User: A lone tryptophan marks the site on my target, a DUF2188 domain-containing protein from Gammaproteobacteria.

The target sequence is: MMIKVQHQDHQWQVVQPDAAPVPFESGASAFDFANDLARAHHAETGDSSGVRVEVGEAFVDAVHYD

My starting nanobody is: QVQLQESGGGLVQAGGSLRLSCAASGSVSNIRQMGWYRQAPGKLRELVAAITFSGVTRYADSVKGRFTISRDNAKNTVYLQMNSLKAEDTAVYYCNALRVDYHDAAQYWGQGTQVTVSS

Here is the predicted structure of the unmutated complex.
Amino acid sequence: MMIKVQHQDHQWQVVQPDAAPVPFESGASAFDFANDLARAHHAETGDSSGVRVEVGEAFVDAVHYD
Amino acid sequence: QVQLQESGGGLVQAGGSLRLSCAASGSVSNIRQMGWYRQAPGKLRELVAAITFSGVTRYADSVKGRFTISRDNAKNTVYLQMNSLKAEDTAVYYCNALRVDYHDAAQYWGQGTQVTVSS
Repeated sequence: MMIKVQHQDHQWQVVQPDAAPVPFESGASAFDFANDLARAHHAETGDSSGVRVEVGEAFVDAVHYD
Repeated sequence: QVQLQESGGGLVQAGGSLRLSCAASGSVSNIRQMGWYRQAPGKLRELVAAITFSGVTRYADSVKGRFTISRDNAKNTVYLQMNSLKAEDTAVYYCNALRVDYHDAAQYWGQGTQVTVSS
């Protein structure tokens, strides 16, 4: 599962598959929340999970659990 | 603006050890991840290891069990302990930092430090 941290409409959003985006005012808070989601998913399912962060117009892989 | 200064590279025999350091300075608030990439001649730059501000680590498969990344958040410094070095570990090692603040995110790179493993 790949979780995105992206900046849209003057807000940060944490986006996971099949769920509504979760908004944040701070990018740091969005990143920490996404990191916790990815870690919990991996711990509960054993599946690979990770976080990608929007930097400019591209995404950078940041956190990965496998 | 963030500046990254690598140190600790050099020449070492196969089976030996090195410890790399990378100190971050400048606008270091909200660095959320730091790590190491490497590039050998004629190859693409590849992830070696990364660590988040909260301590979560990631390793390339080729280095798992031999390399350990760690951090000192008070000094904004990350370390890469490299054990059981092999010829294929020969590369320029680059420090990387991911900063995610209130308004934007940015990446920063160091100038690189050479690691050469001889037989």

Model: All structures and binding effects here are computed, not measured, and may be mistaken. Numbering runs sequentially along each chain, without an antibody scheme. Each candidate mutates the best binder so far, the reference, and is compared with it.

User: Does D101F make the binder stick better?

Model: No, predicted binding is far worse. In the reference, D101 of CDR3 forms a backbone-to-backbone hydrogen bond with target G27. With phenylalanine, no reliable pose emerges, perhaps because the loop cannot accommodate the ring.

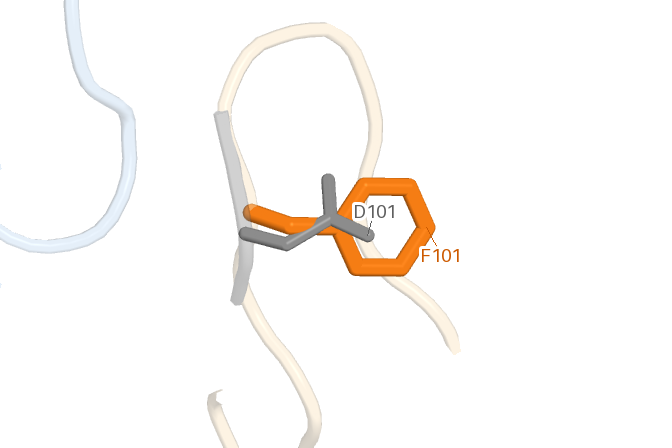
D101F is shown with the old side chain gray and the new one orange; target residues, otherwise blue, are too distant to appear. These views use one predicted model apiece and draw its polar contacts as dashes; some don't hold up in repeat predictions, and the text doesn't count them.

User: Is Q33A likely to make it stickier?

Model: No, it is predicted to be less sticky. Q33 in CDR1 rests against target A62 and hydrogen-bonds to its backbone. Alanine lacks both the reach and the amide, which may explain why its complex is uncertain.

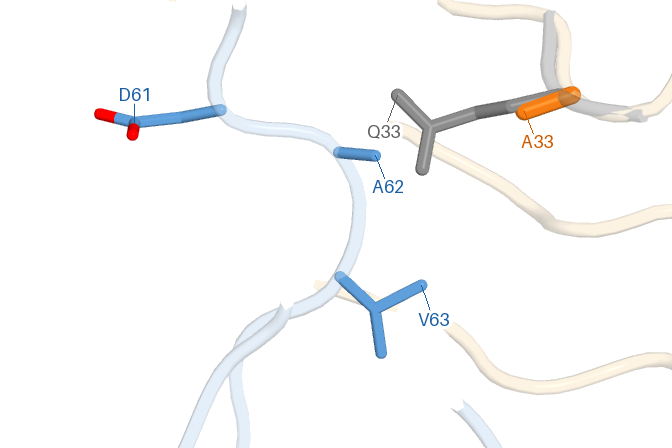
Q33A is overlaid on the reference pose beside target D61, A62 and V63.

User: After L98F/D104Y, does the binder attach better?

Model: No, modelled attachment is far weaker. In the reference CDR3, L98 packs against target V53, while D104 grazes target W12. Two new aromatic rings leave the binder without a dependable placement, and either could be responsible.

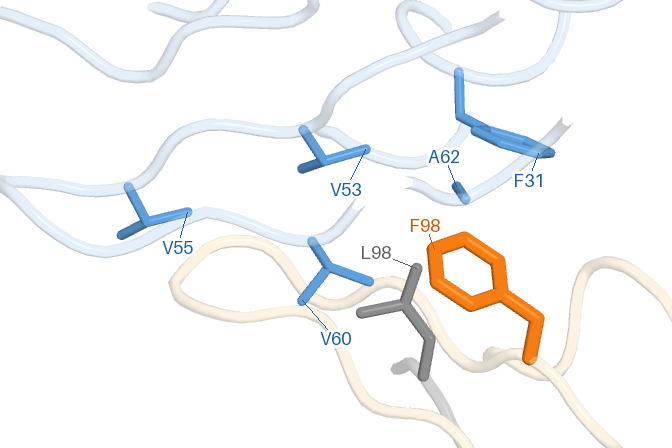
L98F is shown with target F31, V53, V55, V60 and A62.

User: Is R32L/Q107M an improvement or a regression?

Model: A predicted regression. Binder R32 in CDR1 lies against target A28 and F31 and forms a salt bridge with target D32; Q107 in CDR3 meets target V60. The candidate's pose is uncertain. Losing the charge pair is a plausible cause, but the two mutations cannot be separated.

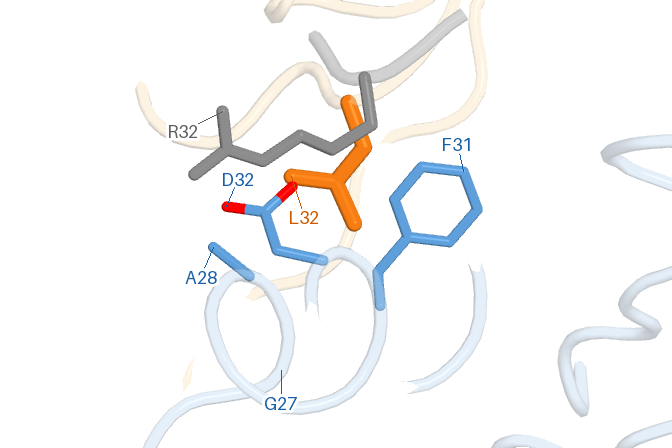
R32L appears with target G27, A28, F31 and D32.

User: Does A105E improve binding?

Model: No, computed binding is much worse, with no trustworthy pose. A105 in CDR3 sits just within reach of target W12, V53, E54 and V55. Glutamate may crowd that largely nonpolar spot and be repelled by E54.

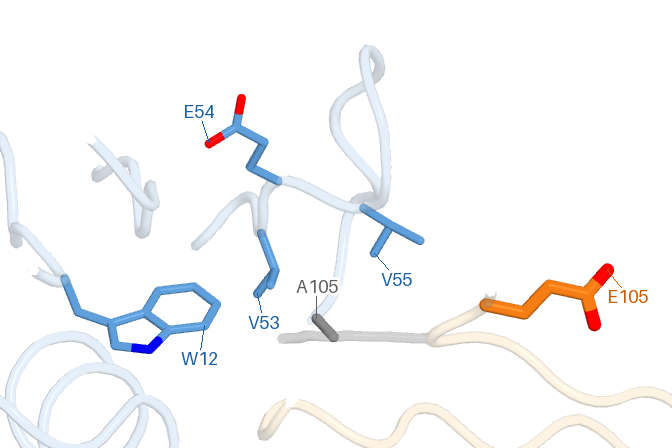
A105E is overlaid on the reference pose near target W12, V53, E54 and V55.

User: Is Y102Q likely to be stickier?

Model: No, predicted binding is about unchanged, so the reference stays. Glutamine at this CDR3 position keeps the backbone hydrogen bond to target W12 but loses tyrosine's hydrogen bond to target E25 and its packing against E25 and S26. Binder D101 gains a backbone hydrogen bond to W12, possibly compensating.

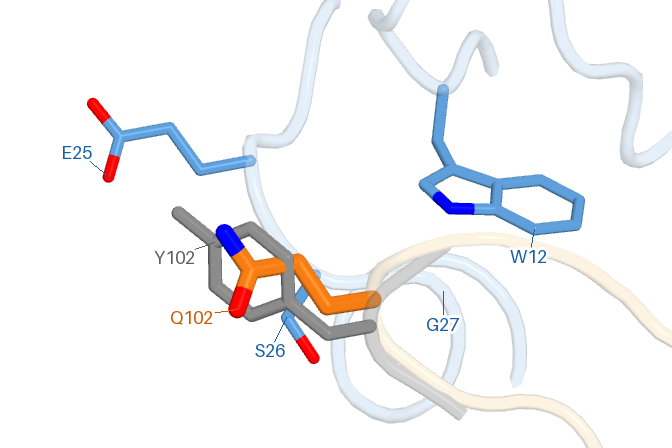
Y102Q is shown with target W12, E25, S26 and G27.

User: Does it attach better after A106G?

Model: No, it is expected to attach about as before, and alanine stays. Either residue at this CDR3 position only brushes target V55, so the methyl group seems to contribute little.

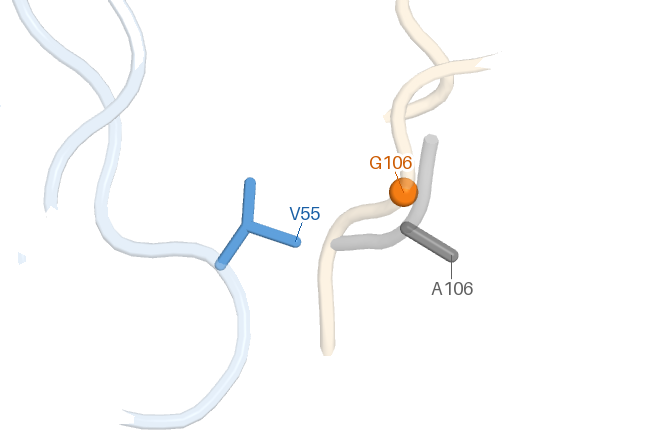
A106G appears beside target V55.

User: Is D101M an improvement or a regression?

Model: A large predicted regression. No reliable pose replaces the one in which D101 bonds to the backbone of target G27. Methionine is flexible, so the trouble here seems to extend beyond rigid rings to other large, nonpolar side chains.

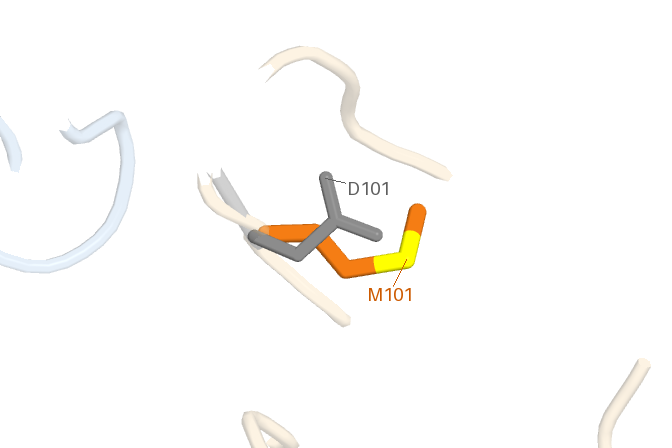
D101M is shown with no target residue near enough to draw.

User: Does D104E make the binder stick better?

Model: Yes, predicted binding improves greatly, and this candidate becomes the reference. Glutamate, like aspartate, only grazes target W12. The gains lie elsewhere: in CDR2, T52 now packs against target V63 and R58 forms a salt bridge with target D61, while V100 in CDR3 meets target F31. A longer side chain of the same charge may let the binder settle differently, though its own contacts do not explain how.

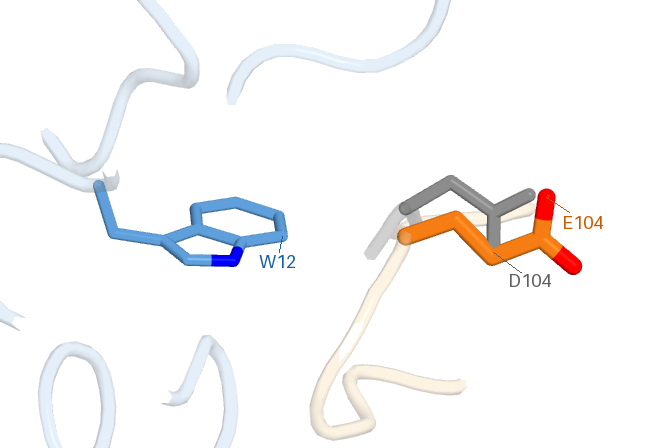
D104E is shown next to target W12.

User: Is L98P likely to add stickiness?

Model: No, it is predicted to be far less sticky. Binder L98 now lies against target V53 and A62, whereas proline yields no dependable complex. It shortens the nonpolar reach and removes a backbone NH, which could distort the base of CDR3.

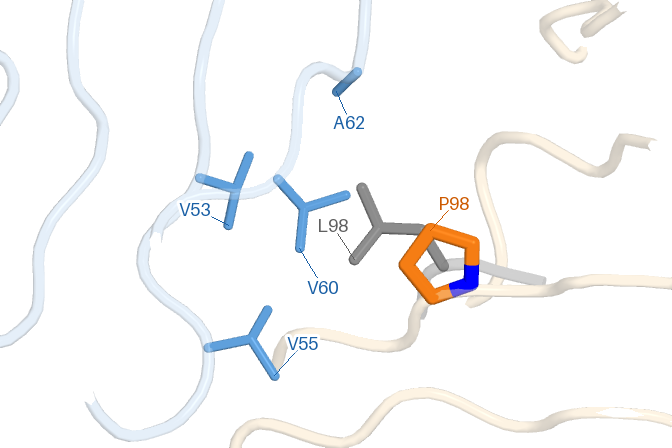
L98P is overlaid on the reference pose with target V53, V55, V60 and A62.

User: Does the binder attach better with L98Y?

Model: No, computed attachment is much poorer. Leucine's fit against target V53 and A62 gives way to an uncertain pose. Tyrosine may be too bulky, and its hydroxyl too polar, for this patch.

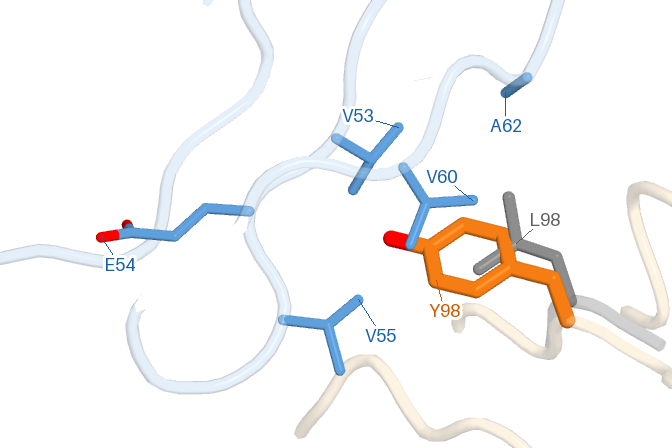
L98Y appears with target V53, E54, V55, V60 and A62.

User: Is E104M/A106W an improvement or a regression?

Model: A large regression in predicted binding. Binder E104 and A106 only skim target W12 and V55, respectively, yet replacing both leaves no credible placement. The lost charge, the bulky tryptophan or both could be responsible.

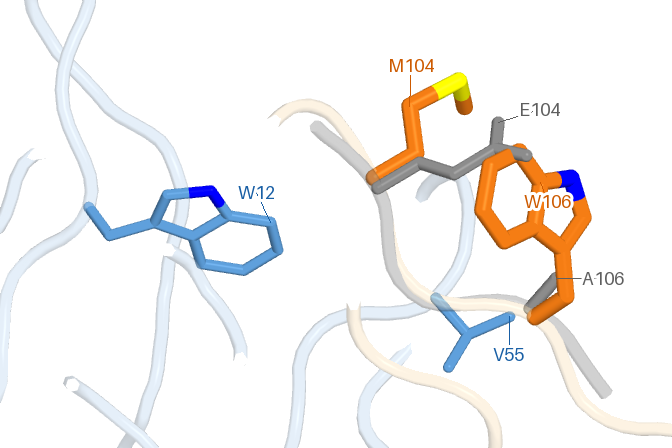
E104M/A106W is shown with target W12 and V55.

User: Does N30F/Y102D help the binder stick?

Model: Yes, modelled binding improves, and both mutations enter the reference. In CDR1, F30 packs against target A28, which asparagine hardly reaches. Binder D102 gives up the contacts with target E25 and adds a hydrogen bond to target S26, keeping its S26 packing and backbone bonds to W12 and G27.

Elsewhere, binder R32 loses contact with target A28, V56 with target Y65, and D101 its bond to target G27. Nonpolar cover on the helix and a carboxylate suited to serine may outweigh those losses, but neither mutation can be credited alone.

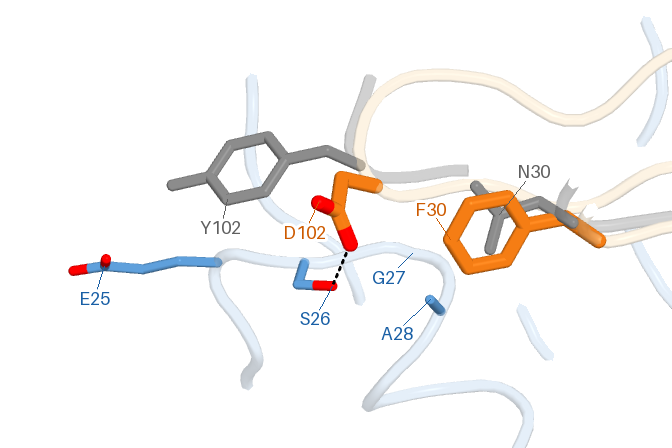
N30F/Y102D appears with target E25, S26, G27 and A28.

User: Is R32K likely to make it stickier?

Model: No, predicted binding stays level, and arginine is retained. Lysine keeps the salt bridge to target D32 and the packing against F31, and also reaches A28. Other contacts trade off: several hydrogen bonds to the target backbone appear, while binder R58 loses its salt bridge and V100 and Q107 lose some packing. Either long, positive side chain seems to serve.

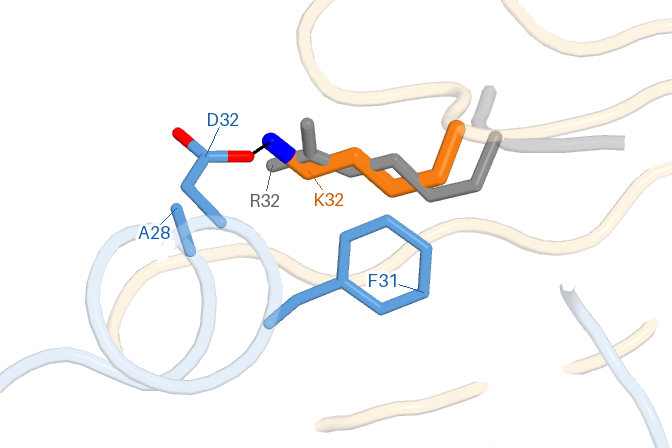
R32K is shown with target A28, F31 and D32.

User: After D101H, does it attach better?

Model: No, it is predicted to attach far less well. Histidine keeps the backbone bond that D101 now makes to target A28 and adds one to G27, while binder R58 gains a bond to the backbone of target D61. However, binder T52, D102 and Q107 lose their packing against target V63, S26 and V55, respectively. The ring may shift the binder at a cost that extra hydrogen bonds cannot repay.

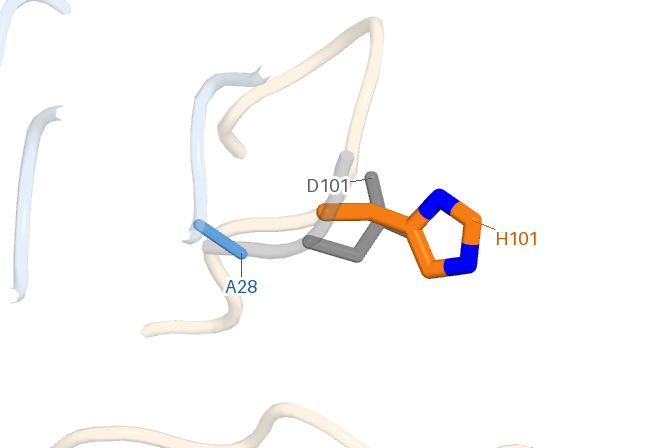
D101H appears beside target A28.

User: Is R32Y/L98D an improvement or a regression?

Model: A severe computed regression, without a reliable pose. Tyrosine cannot reproduce arginine's salt bridge to target D32, and aspartate puts a charge where leucine meets nonpolar target V53 and A62. Both look unfavorable, though their shares are unknown.

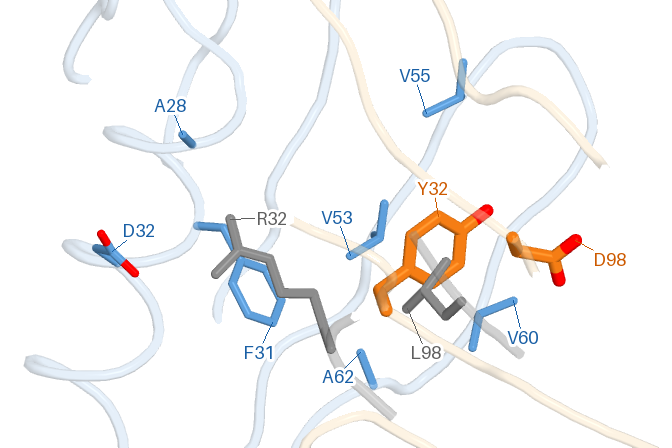
R32Y/L98D is shown with target A28, F31, D32, V53, V55, V60 and A62.

User: Does D101S make it stick better?

Model: No, predicted binding stays roughly where it is, so aspartate remains. Serine preserves the backbone bond to target A28, and binder L98 gains contact with target V60. Set beside phenylalanine, methionine and histidine, this suggests that a small polar residue matters more here than a negative charge.

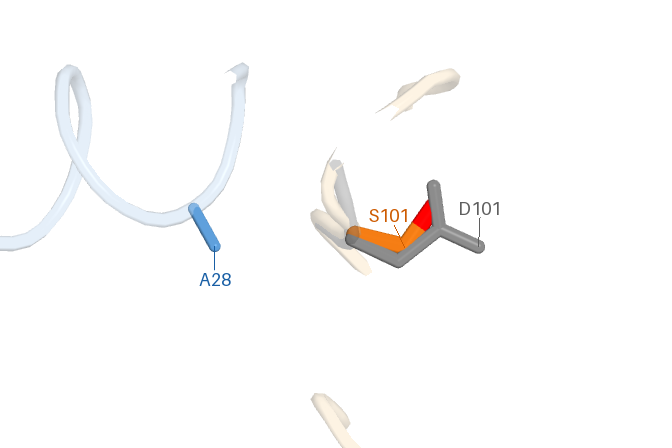
D101S is shown next to target A28.

User: Is Q33R likely to make the binder stickier?

Model: Yes, it is predicted to be stickier and becomes the reference. Arginine keeps glutamine's current contacts, a hydrogen bond to the backbone of target D61 and packing against A62, while binder V56 in CDR2 gains contact with target V63. Positive charge may suit this acidic target, although R33 shows no salt bridge.

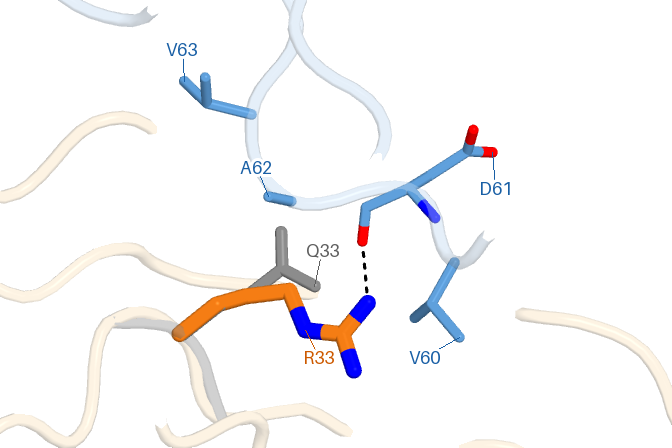
Q33R appears with target V60, D61, A62 and V63.

User: Which design is best overall?

Model: The one carrying N30F/Q33R/Y102D/D104E, which has a confidently modelled interface and far better predicted binding than the start.

Its sequence is: QVQLQESGGGLVQAGGSLRLSCAASGSVSFIRRMGWYRQAPGKLRELVAAITFSGVTRYADSVKGRFTISRDNAKNTVYLQMNSLKAEDTAVYYCNALRVDDHEAAQYWGQGTQVTVSS

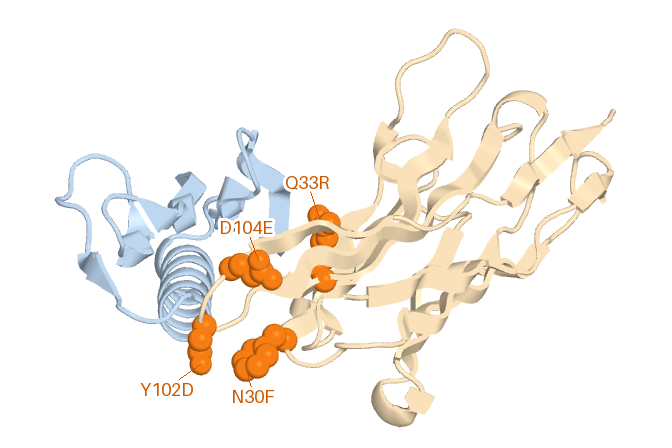
The whole final complex shows the target in pale blue, the binder in pale orange and the N30F/Q33R/Y102D/D104E side chains as orange spheres.

User: What does this target want from a binder?

Model: At the target's helix, the predictions favor arginine or lysine at binder position 32, pairing with target D32 and lying against F31. Binder F30 on target A28 and binder D102 at target S26 are favored as a pair. Binder positions 101 and 102 hold target A28, G27 and W12 through backbone bonds, with small, polar aspartate or serine preferred at 101.

On the strands, they favor aliphatic side chains: binder L98 against target V53 and A62, V100 spanning target V53 and the helix, and a small A105 against target W12. Binder Q107 covers target V55 and V60. Along target D61 to Y65, binder R33 supplies a hydrogen bond and R58 a salt bridge, while T52 and V56 add packing. Glutamate is strongly preferred to aspartate at binder position 104, despite little direct contact.

The predictions argue against large side chains at binder position 101, proline or tyrosine at 98, alanine at 33 and glutamate at 105. Removing the charge at 32 or 104 also looks risky, though that evidence comes only from paired mutations.